Client: My target is late endosomal/lysosomal adaptor and MAPK and MTOR activator 5 from Mucorales, or possibly one domain of it. The site spans helix, strand and loop residues in its N-terminal half, and my binder is a nanobody.

The target sequence is: METELNTTLDNIAGKDGVKGVLIADTAGLCLGSRGIASPESAPFITSVASASRSLQQEPSETDPTITIDYGNSKVIIRNHTGFALAVYF

The starting nanobody is: DVQLVESGGGLVQPGGSLRLSCAASGFTSSIKFMSWFRQAPGKEREFIGAIYWKDGDTYYAVSEKGRFTISRDNSKNTLYLQMNSLRPEDTAVYYCAALLGSGTISYSGDYDYWGQGTLVTVSS

The two are predicted to dock like this:
Amino acid sequence: METELNTTLDNIAGKDGVKGVLIADTAGLCLGSRGIASPESAPFITSVASASRSLQQEPSETDPTITIDYGNSKVIIRNHTGFALAVYF
Amino acid sequence: DVQLVESGGGLVQPGGSLRLSCAASGFTSSIKFMSWFRQAPGKEREFIGAIYWKDGDTYYAVSEKGRFTISRDNSKNTLYLQMNSLRPEDTAVYYCAALLGSGTISYSGDYDYWGQGTLVTVSS
């Protein structure tokens, strides 16, 4: 039985230019990954997502999107309810 | 369907070099990653590295120390593994693999197609 999580991972991983995808829960557990995303990165993804929320000045603001640009590659991290999503380019 | 055929394995002295080839044929336009794995006797299949088929960027296992280089030819249907400074512990069957869609590049169980393997023996 395929989960909604696996469908989401496959859809994102299939987009042009996407080299990896990782979904991490709030405890730093990898819920799933694709491509170059290492499951062992989940705690770091969770930590970055959590820290970005702590920088918000207004509670009504939408959760931040974080871009880490390495020049020749980048990682985009977004907060969702109950998990963080990392997309590798 | 994708077919993968490795070649170039053999017996080599410690400190020597070998270049392995993997010829890909069939429906290769669907390939997202091409990868090298190896399996030493009594050990689990070990990820060496991968190449992103579209742009040629390479990704190596954290444990690799720079002795191995992954490349492809201009036709983009042949994957190479250049192995330098070979040691007896590099003795293994070397496998080429293709990942078409879903999966993590380091997880051997996620790959869609595999070659038959080519044996590399490093003997002192």

How do they meet?

Consultant: All structures and binding effects here are computed, not measured. Numbering runs sequentially along each chain, with no antibody scheme.

In the binder's CDR1, Lys32 hydrogen-bonds to the backbone of target Ala13 and Val18, while Phe33 rests on target Gly35 and Ile36. In CDR2, Tyr52, Asp55, Asp57 and Tyr59 surround target Lys19, and Lys54 pairs with target Asp16. In CDR3, Gly103 and Ile105 form backbone hydrogen bonds with target Gly35, Ser102 and Thr104 bond to target Asp10 and Ser33 respectively, and Tyr107 meets target Pro39.

Client: Does the binder gain or lose affinity with Tyr59→Leu?

Consultant: It is predicted to lose a great deal, so the starting design remains the current lead. Tyr59 hydrogen-bonds to target Lys19 and lies against target Ile36. Leucine has neither the hydroxyl nor the ring's reach, which may matter, but the mutant has no reliable pose to confirm this.

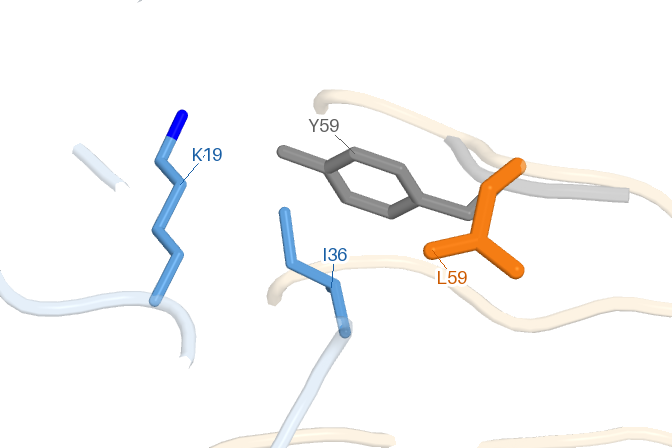
Tyr59→Leu is overlaid on the earlier pose near target Lys19 and Ile36, with the old side chain gray, the new one orange and target residues blue. Each close-up shows one of several predicted models, with close polar atoms joined by dashes; the discussion ignores those that don't recur across predictions.

Client: Is the binder improved by Ser106→Phe?

Consultant: It appears so in the predictions, and this mutant becomes the current lead. Serine at this CDR3 position has no stable contact, whereas phenylalanine covers target Ile36, Ala37 and Ser38. Binder Thr104 also gains hydrogen bonds to the backbone of target Gly35 and Ala37, and contact with target Pro39. The ring probably buries unused surface and helps seat the loop.

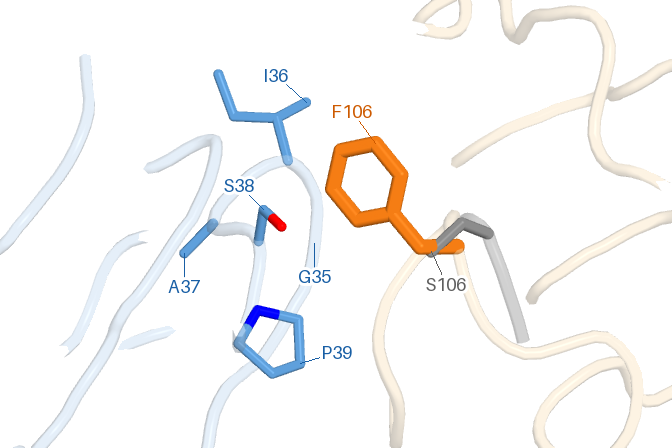
Ser106→Phe is shown with the target stretch from Gly35 to Pro39.

Client: How would you characterise the outcome of Phe33→Gln?

Consultant: Severely impaired binding is predicted. Phe33 lies over target Gly35 and Ile36, and with glutamine the binder cannot be placed with confidence. A flexible, polar amide is probably a poor substitute for a flat ring on this nonpolar patch.

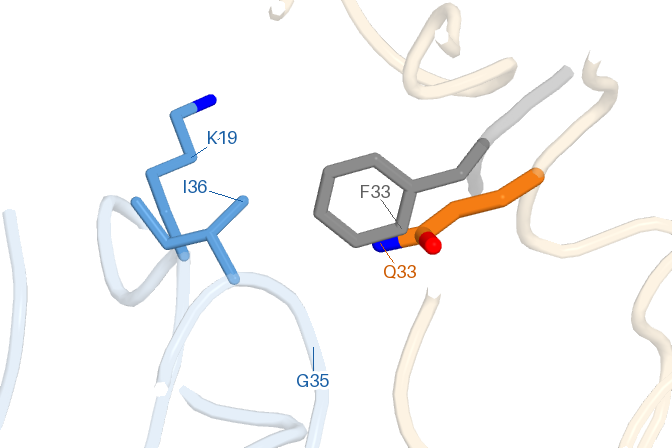
Phe33→Gln is shown with target Lys19, Gly35 and Ile36.

Client: Does Asp55→Tyr gain or lose affinity against the current lead?

Consultant: It loses predicted affinity. Tyrosine finds a hydrogen bond to target Asp16, but the salt bridge to target Lys19 disappears, as does binder Tyr59's bond to that lysine. The new neutral bond apparently cannot repay those losses.

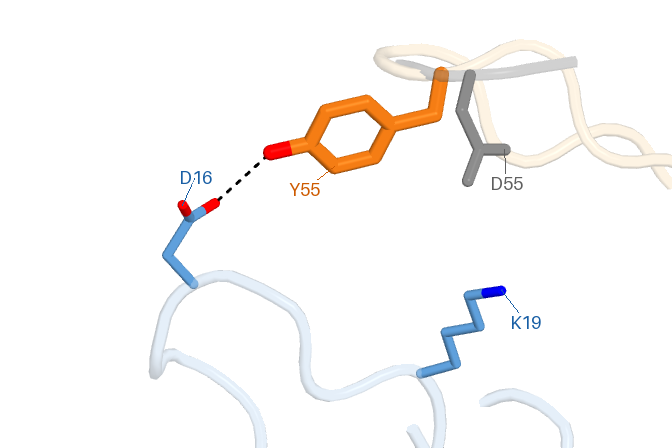
Asp55→Tyr appears beside target Asp16 and Lys19.

Client: Does Phe106→Ile improve the binder?

Consultant: It appears not; modelled binding worsens. Where phenylalanine spans target Ile36 to Ser38, isoleucine only grazes Ser38. Binder Thr104 gains a bond to target Ser33 but gives up the contacts that arrived with the ring. Hydrophobicity alone seems insufficient without the ring's breadth.

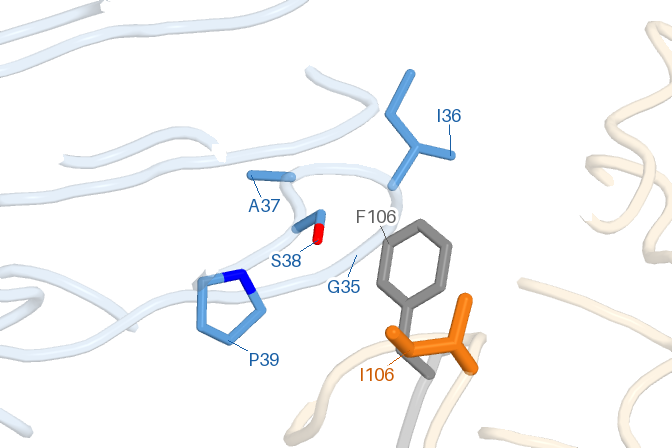
Phe106→Ile is shown along target Gly35 to Pro39.

Client: What is the binding outcome of Phe33→Met?

Consultant: Binding is expected to be greatly impaired. Methionine loses the ring's contact with target Gly35 and only brushes target Ile36. Since it is nonpolar too, shape probably matters: glycine has no side chain, leaving exposed backbone that a flat ring can cover.

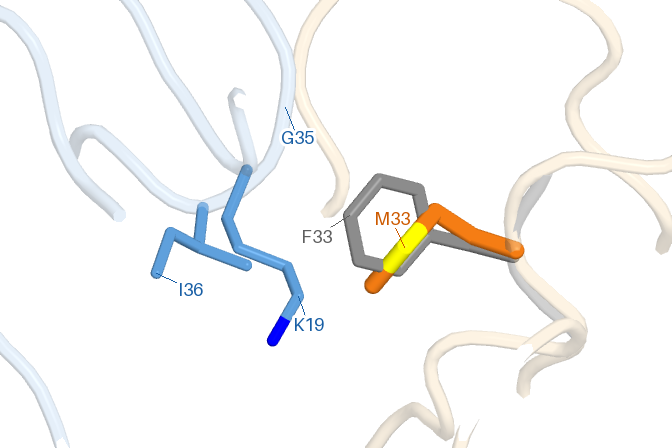
Phe33→Met appears with target Lys19, Gly35 and Ile36.

Client: Is affinity gained or lost with Asp57→Gln?

Consultant: Neither; predicted affinity is about the same, and the current lead keeps aspartate. The salt bridge with target Lys19 dwindles to a glancing contact. This charge may be dispensable because binder Asp55 still pairs with the lysine.

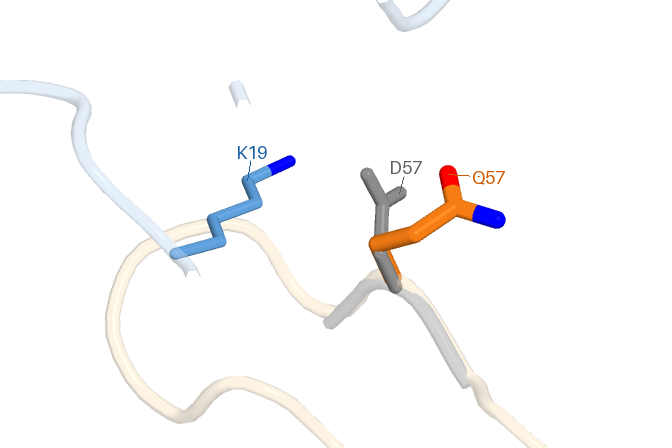
Asp57→Gln is shown beside target Lys19.

Client: Is the binder better with Gly103→Ser?

Consultant: It appears not; computed binding weakens. The backbone bond to target Gly35 survives, but binder Phe33 loses contact with that glycine, and binder Thr104 lets go of target Ala37 and Pro39. Even a small side chain may disturb a loop shape that glycine permits.

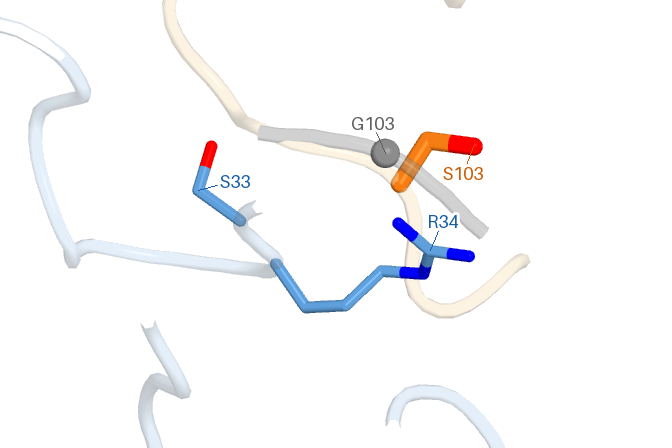
Gly103→Ser is shown with target Ser33 and Arg34.

Client: Characterise the outcome of Thr104→Ile.

Consultant: Impaired binding is predicted. Isoleucine touches target Ser33 and Pro39 but lacks the hydroxyl that bonds to the backbone of target Gly35 and Ala37. Binder Ser102 gains contact with target Arg34, while binder Phe33 and Phe106 lose target Gly35 and Ala37 respectively. A small polar residue seems better suited to this exposed backbone.

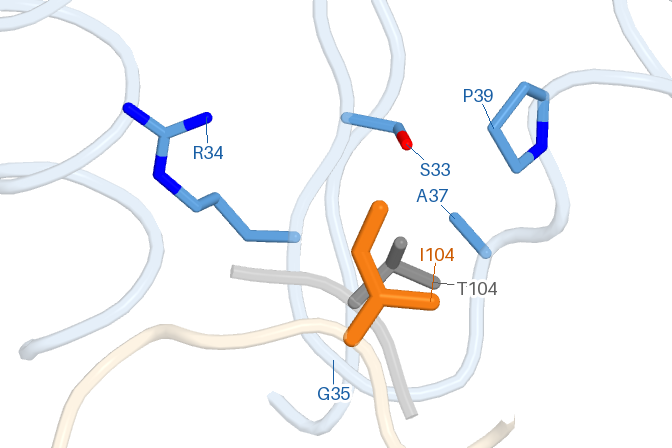
Thr104→Ile appears among target Ser33, Arg34, Gly35, Ala37 and Pro39.

Client: Does the Phe33→Arg mutant gain or lose affinity?

Consultant: It loses heavily in the predictions. No dependable pose emerges, so its contacts are unknown. Presumably a long, charged side chain cannot replace the ring on target Gly35 and Ile36, especially near the positive target Lys19.

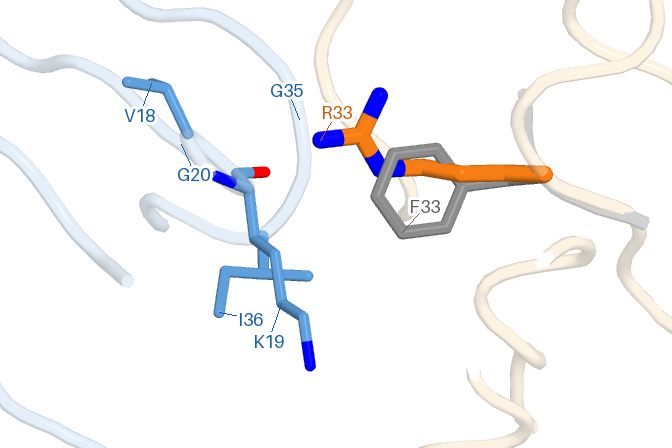
Phe33→Arg is overlaid on the earlier pose, with target Val18 to Gly20, Gly35 and Ile36.

Client: Is the binder improved by Gly101→Pro?

Consultant: It appears so; predicted binding strengthens, and the change joins Phe106 in the current lead. Glycine at this CDR3 position only skims target Arg34, whereas proline sits against target Ala13 and Gly14 on the helix. Binder Lys32 and Tyr52 gain bonds to the backbone of target Lys15 and Gly17 respectively, and binder Phe33 reaches target Lys19. These gains apparently outweigh the hydrogen bonds lost from binder Ser102 to target Asp10, and from binder Thr104 to target Gly35 and Ala37.

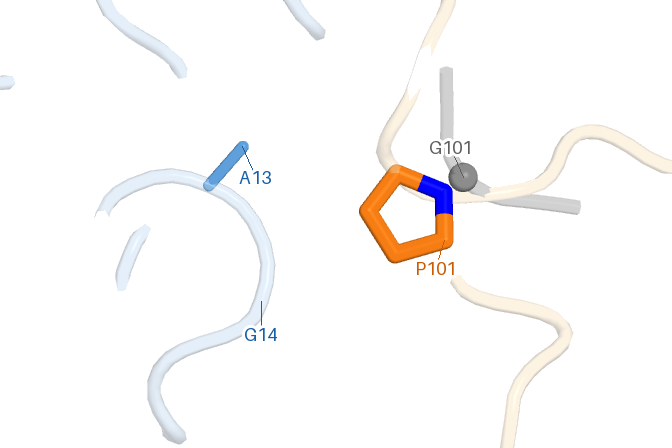
Gly101→Pro is shown with target Ala13 and Gly14.

Client: How does binding fare with Asp57→Tyr?

Consultant: It is predicted to be impaired. Tyrosine trades the salt bridge with target Lys19 for contact with target Asn72. Since glutamine is tolerated here in an earlier lead, the bulky ring is a likelier cause than the missing charge alone.

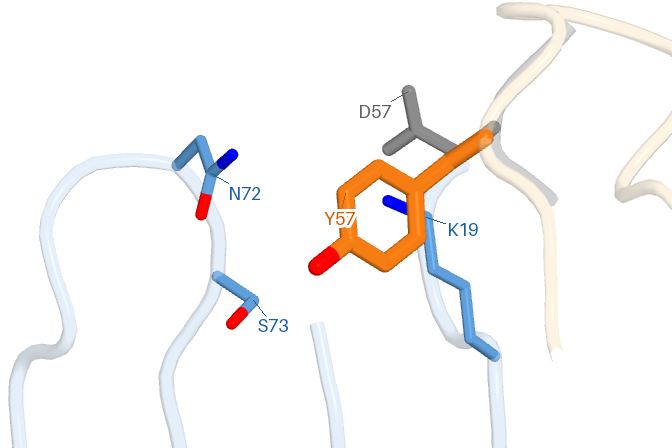
Asp57→Tyr appears with target Lys19, Asn72 and Ser73.

Client: Does Pro101→Tyr raise or lower affinity?

Consultant: It lowers modelled affinity. Tyrosine finds no lasting contact to replace proline's on target Ala13 and Gly14. Binder Lys32, Phe33 and Tyr52 also lose the contacts that came with proline, although binder Thr104 regains its bond to target Gly35. Tyrosine may be too large to settle against the helix.

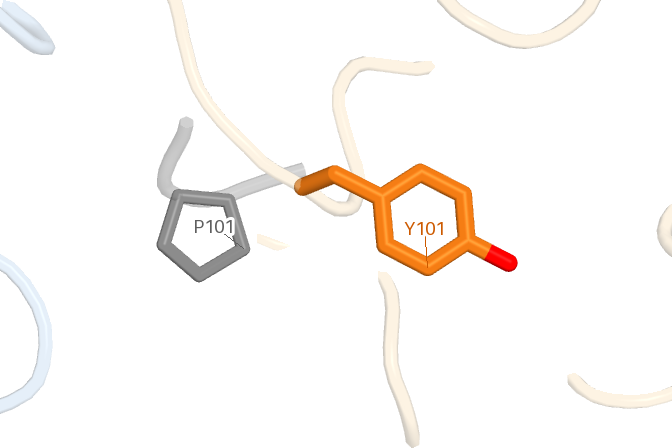
Pro101→Tyr is shown with the old binder overlaid on the new pose and no target residue near enough to draw.

Client: Does Lys32→Tyr make a better binder?

Consultant: It appears so in the predictions, and the current lead now carries this change too. Lysine bonds to the backbone of target Ala13, Lys15 and Val18. Tyrosine bonds to the backbone of target Val18, Lys19 and Gly20, while its ring nestles against target Ala13, Arg34 and Gly35. Combining burial with hydrogen bonding probably explains the gain. Nearby, binder Pro101 replaces Ser102 in bonding to target Arg34, binder Tyr52 leans on target Gly17, and binder Lys54 leaves target Asp16.

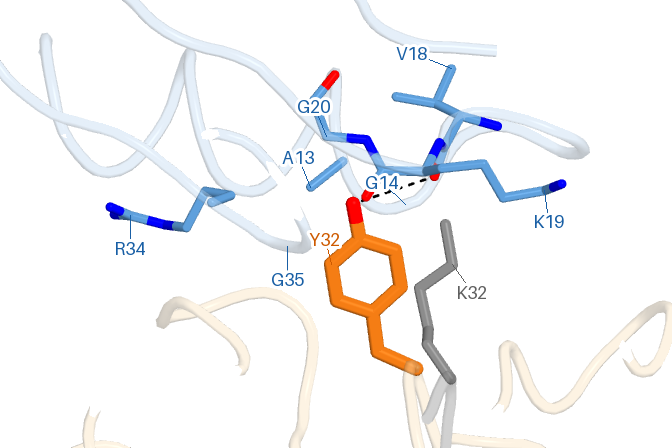
Lys32→Tyr is shown among target Ala13, Gly14, Val18 to Gly20, Arg34 and Gly35.

Client: How would you describe binding after Pro101→His?

Consultant: Essentially unchanged, by prediction, so proline stays. Histidine keeps both the contact with target Ala13 and Gly14 and the backbone bond to target Arg34. That suggests fitting against the helix matters more than proline's rigidity.

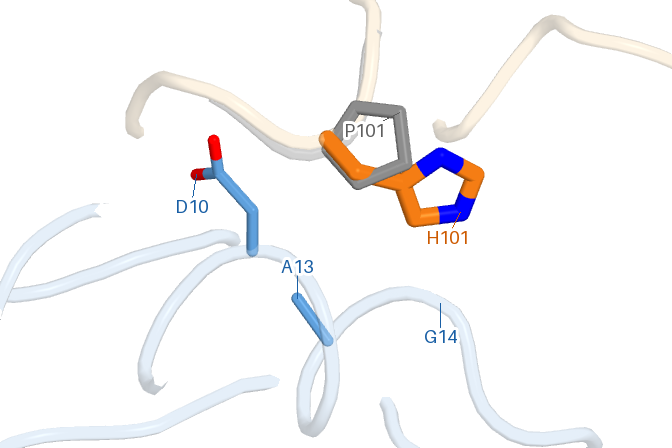
Pro101→His appears with target Asp10, Ala13 and Gly14.

Client: Does Ile105→Leu gain or lose affinity?

Consultant: It loses computed affinity. Leucine retains the backbone bond to target Gly35 and contact with target Ile36, but neither it nor binder Phe33 now packs against Gly35. Binder Phe106 also loses target Ser38. New bonds from binder Tyr59 to target Lys19 and binder Ser102 to target Arg34 seem not to compensate. Isoleucine's branch near the backbone probably fits more snugly.

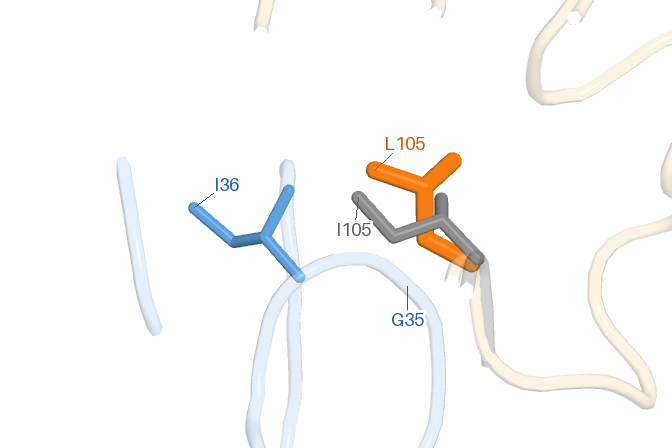
Ile105→Leu is shown beside target Gly35 and Ile36.

Client: Is the binder improved by Phe106→Pro?

Consultant: It appears not; predicted binding worsens sharply. Phenylalanine covers target Ile36 and Ser38, whereas proline meets target Gly35 and Ile36. Binder Gly103 switches its backbone bond from target Gly35 to Arg34, and binder Thr104 bonds to Gly35 instead, losing its packing against target Ser33 and Arg34. Besides removing the aromatic ring, proline seems to shift the loop's alignment along the target.

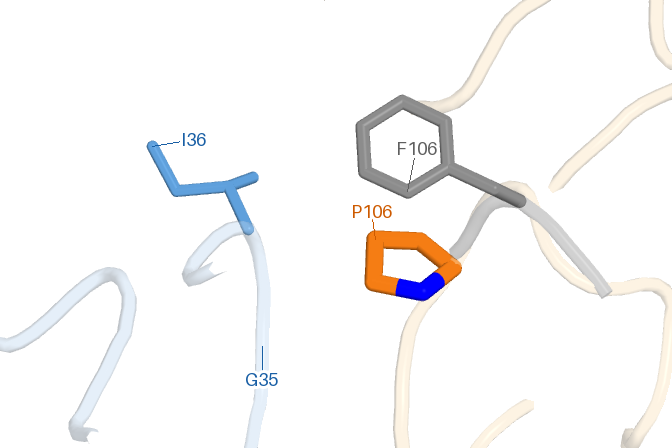
Phe106→Pro is shown with target Gly35 and Ile36, with the old binder overlaid on the new pose.

Client: Which design is best overall?

Consultant: The one combining Ser106→Phe, Gly101→Pro and Lys32→Tyr. It is predicted to bind far better than the start, with a confidently modelled interface.

Its sequence is: DVQLVESGGGLVQPGGSLRLSCAASGFTSSIYFMSWFRQAPGKEREFIGAIYWKDGDTYYAVSEKGRFTISRDNSKNTLYLQMNSLRPEDTAVYYCAALLPSGTIFYSGDYDYWGQGTLVTVSS

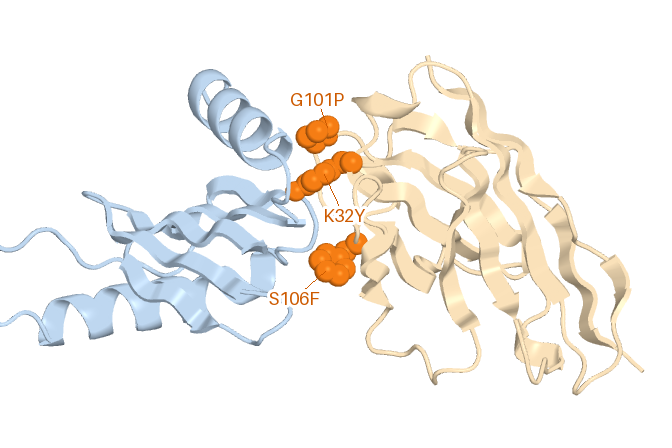
The whole final complex shows the target in pale blue and the binder in pale orange, with side chains that differ from the start as orange spheres.

Client: What does this target want from a binder?

Consultant: The predictions favor close coverage of target Gly35, Ile36 and their neighbors, using phenylalanine at binder positions 33 and 106 and isoleucine at 105. Binder Gly103 and Ile105 supply backbone bonds to target Gly35. Tyrosine at binder position 32 adds both packing and hydrogen bonds to exposed backbone, while position 101 needs something that fits the target helix, such as proline or histidine.

Around target Lys19 and Ile36, the predictions favor keeping binder Asp55 for its charge and Tyr59 probably for its ring, while position 57 accepts aspartate or glutamine. Binder Tyr52 and Tyr107 also make contact, but no mutant tests them.

The largest predicted penalties come from replacing binder Phe33, or putting leucine at 59 or proline at 106. The predictions also discourage tyrosine at 55, 57 or 101, serine at 103, isoleucine at 104 or 106, and leucine at 105. Added bulk seems to help only where its shape matches the surface and the neighboring loops stay seated.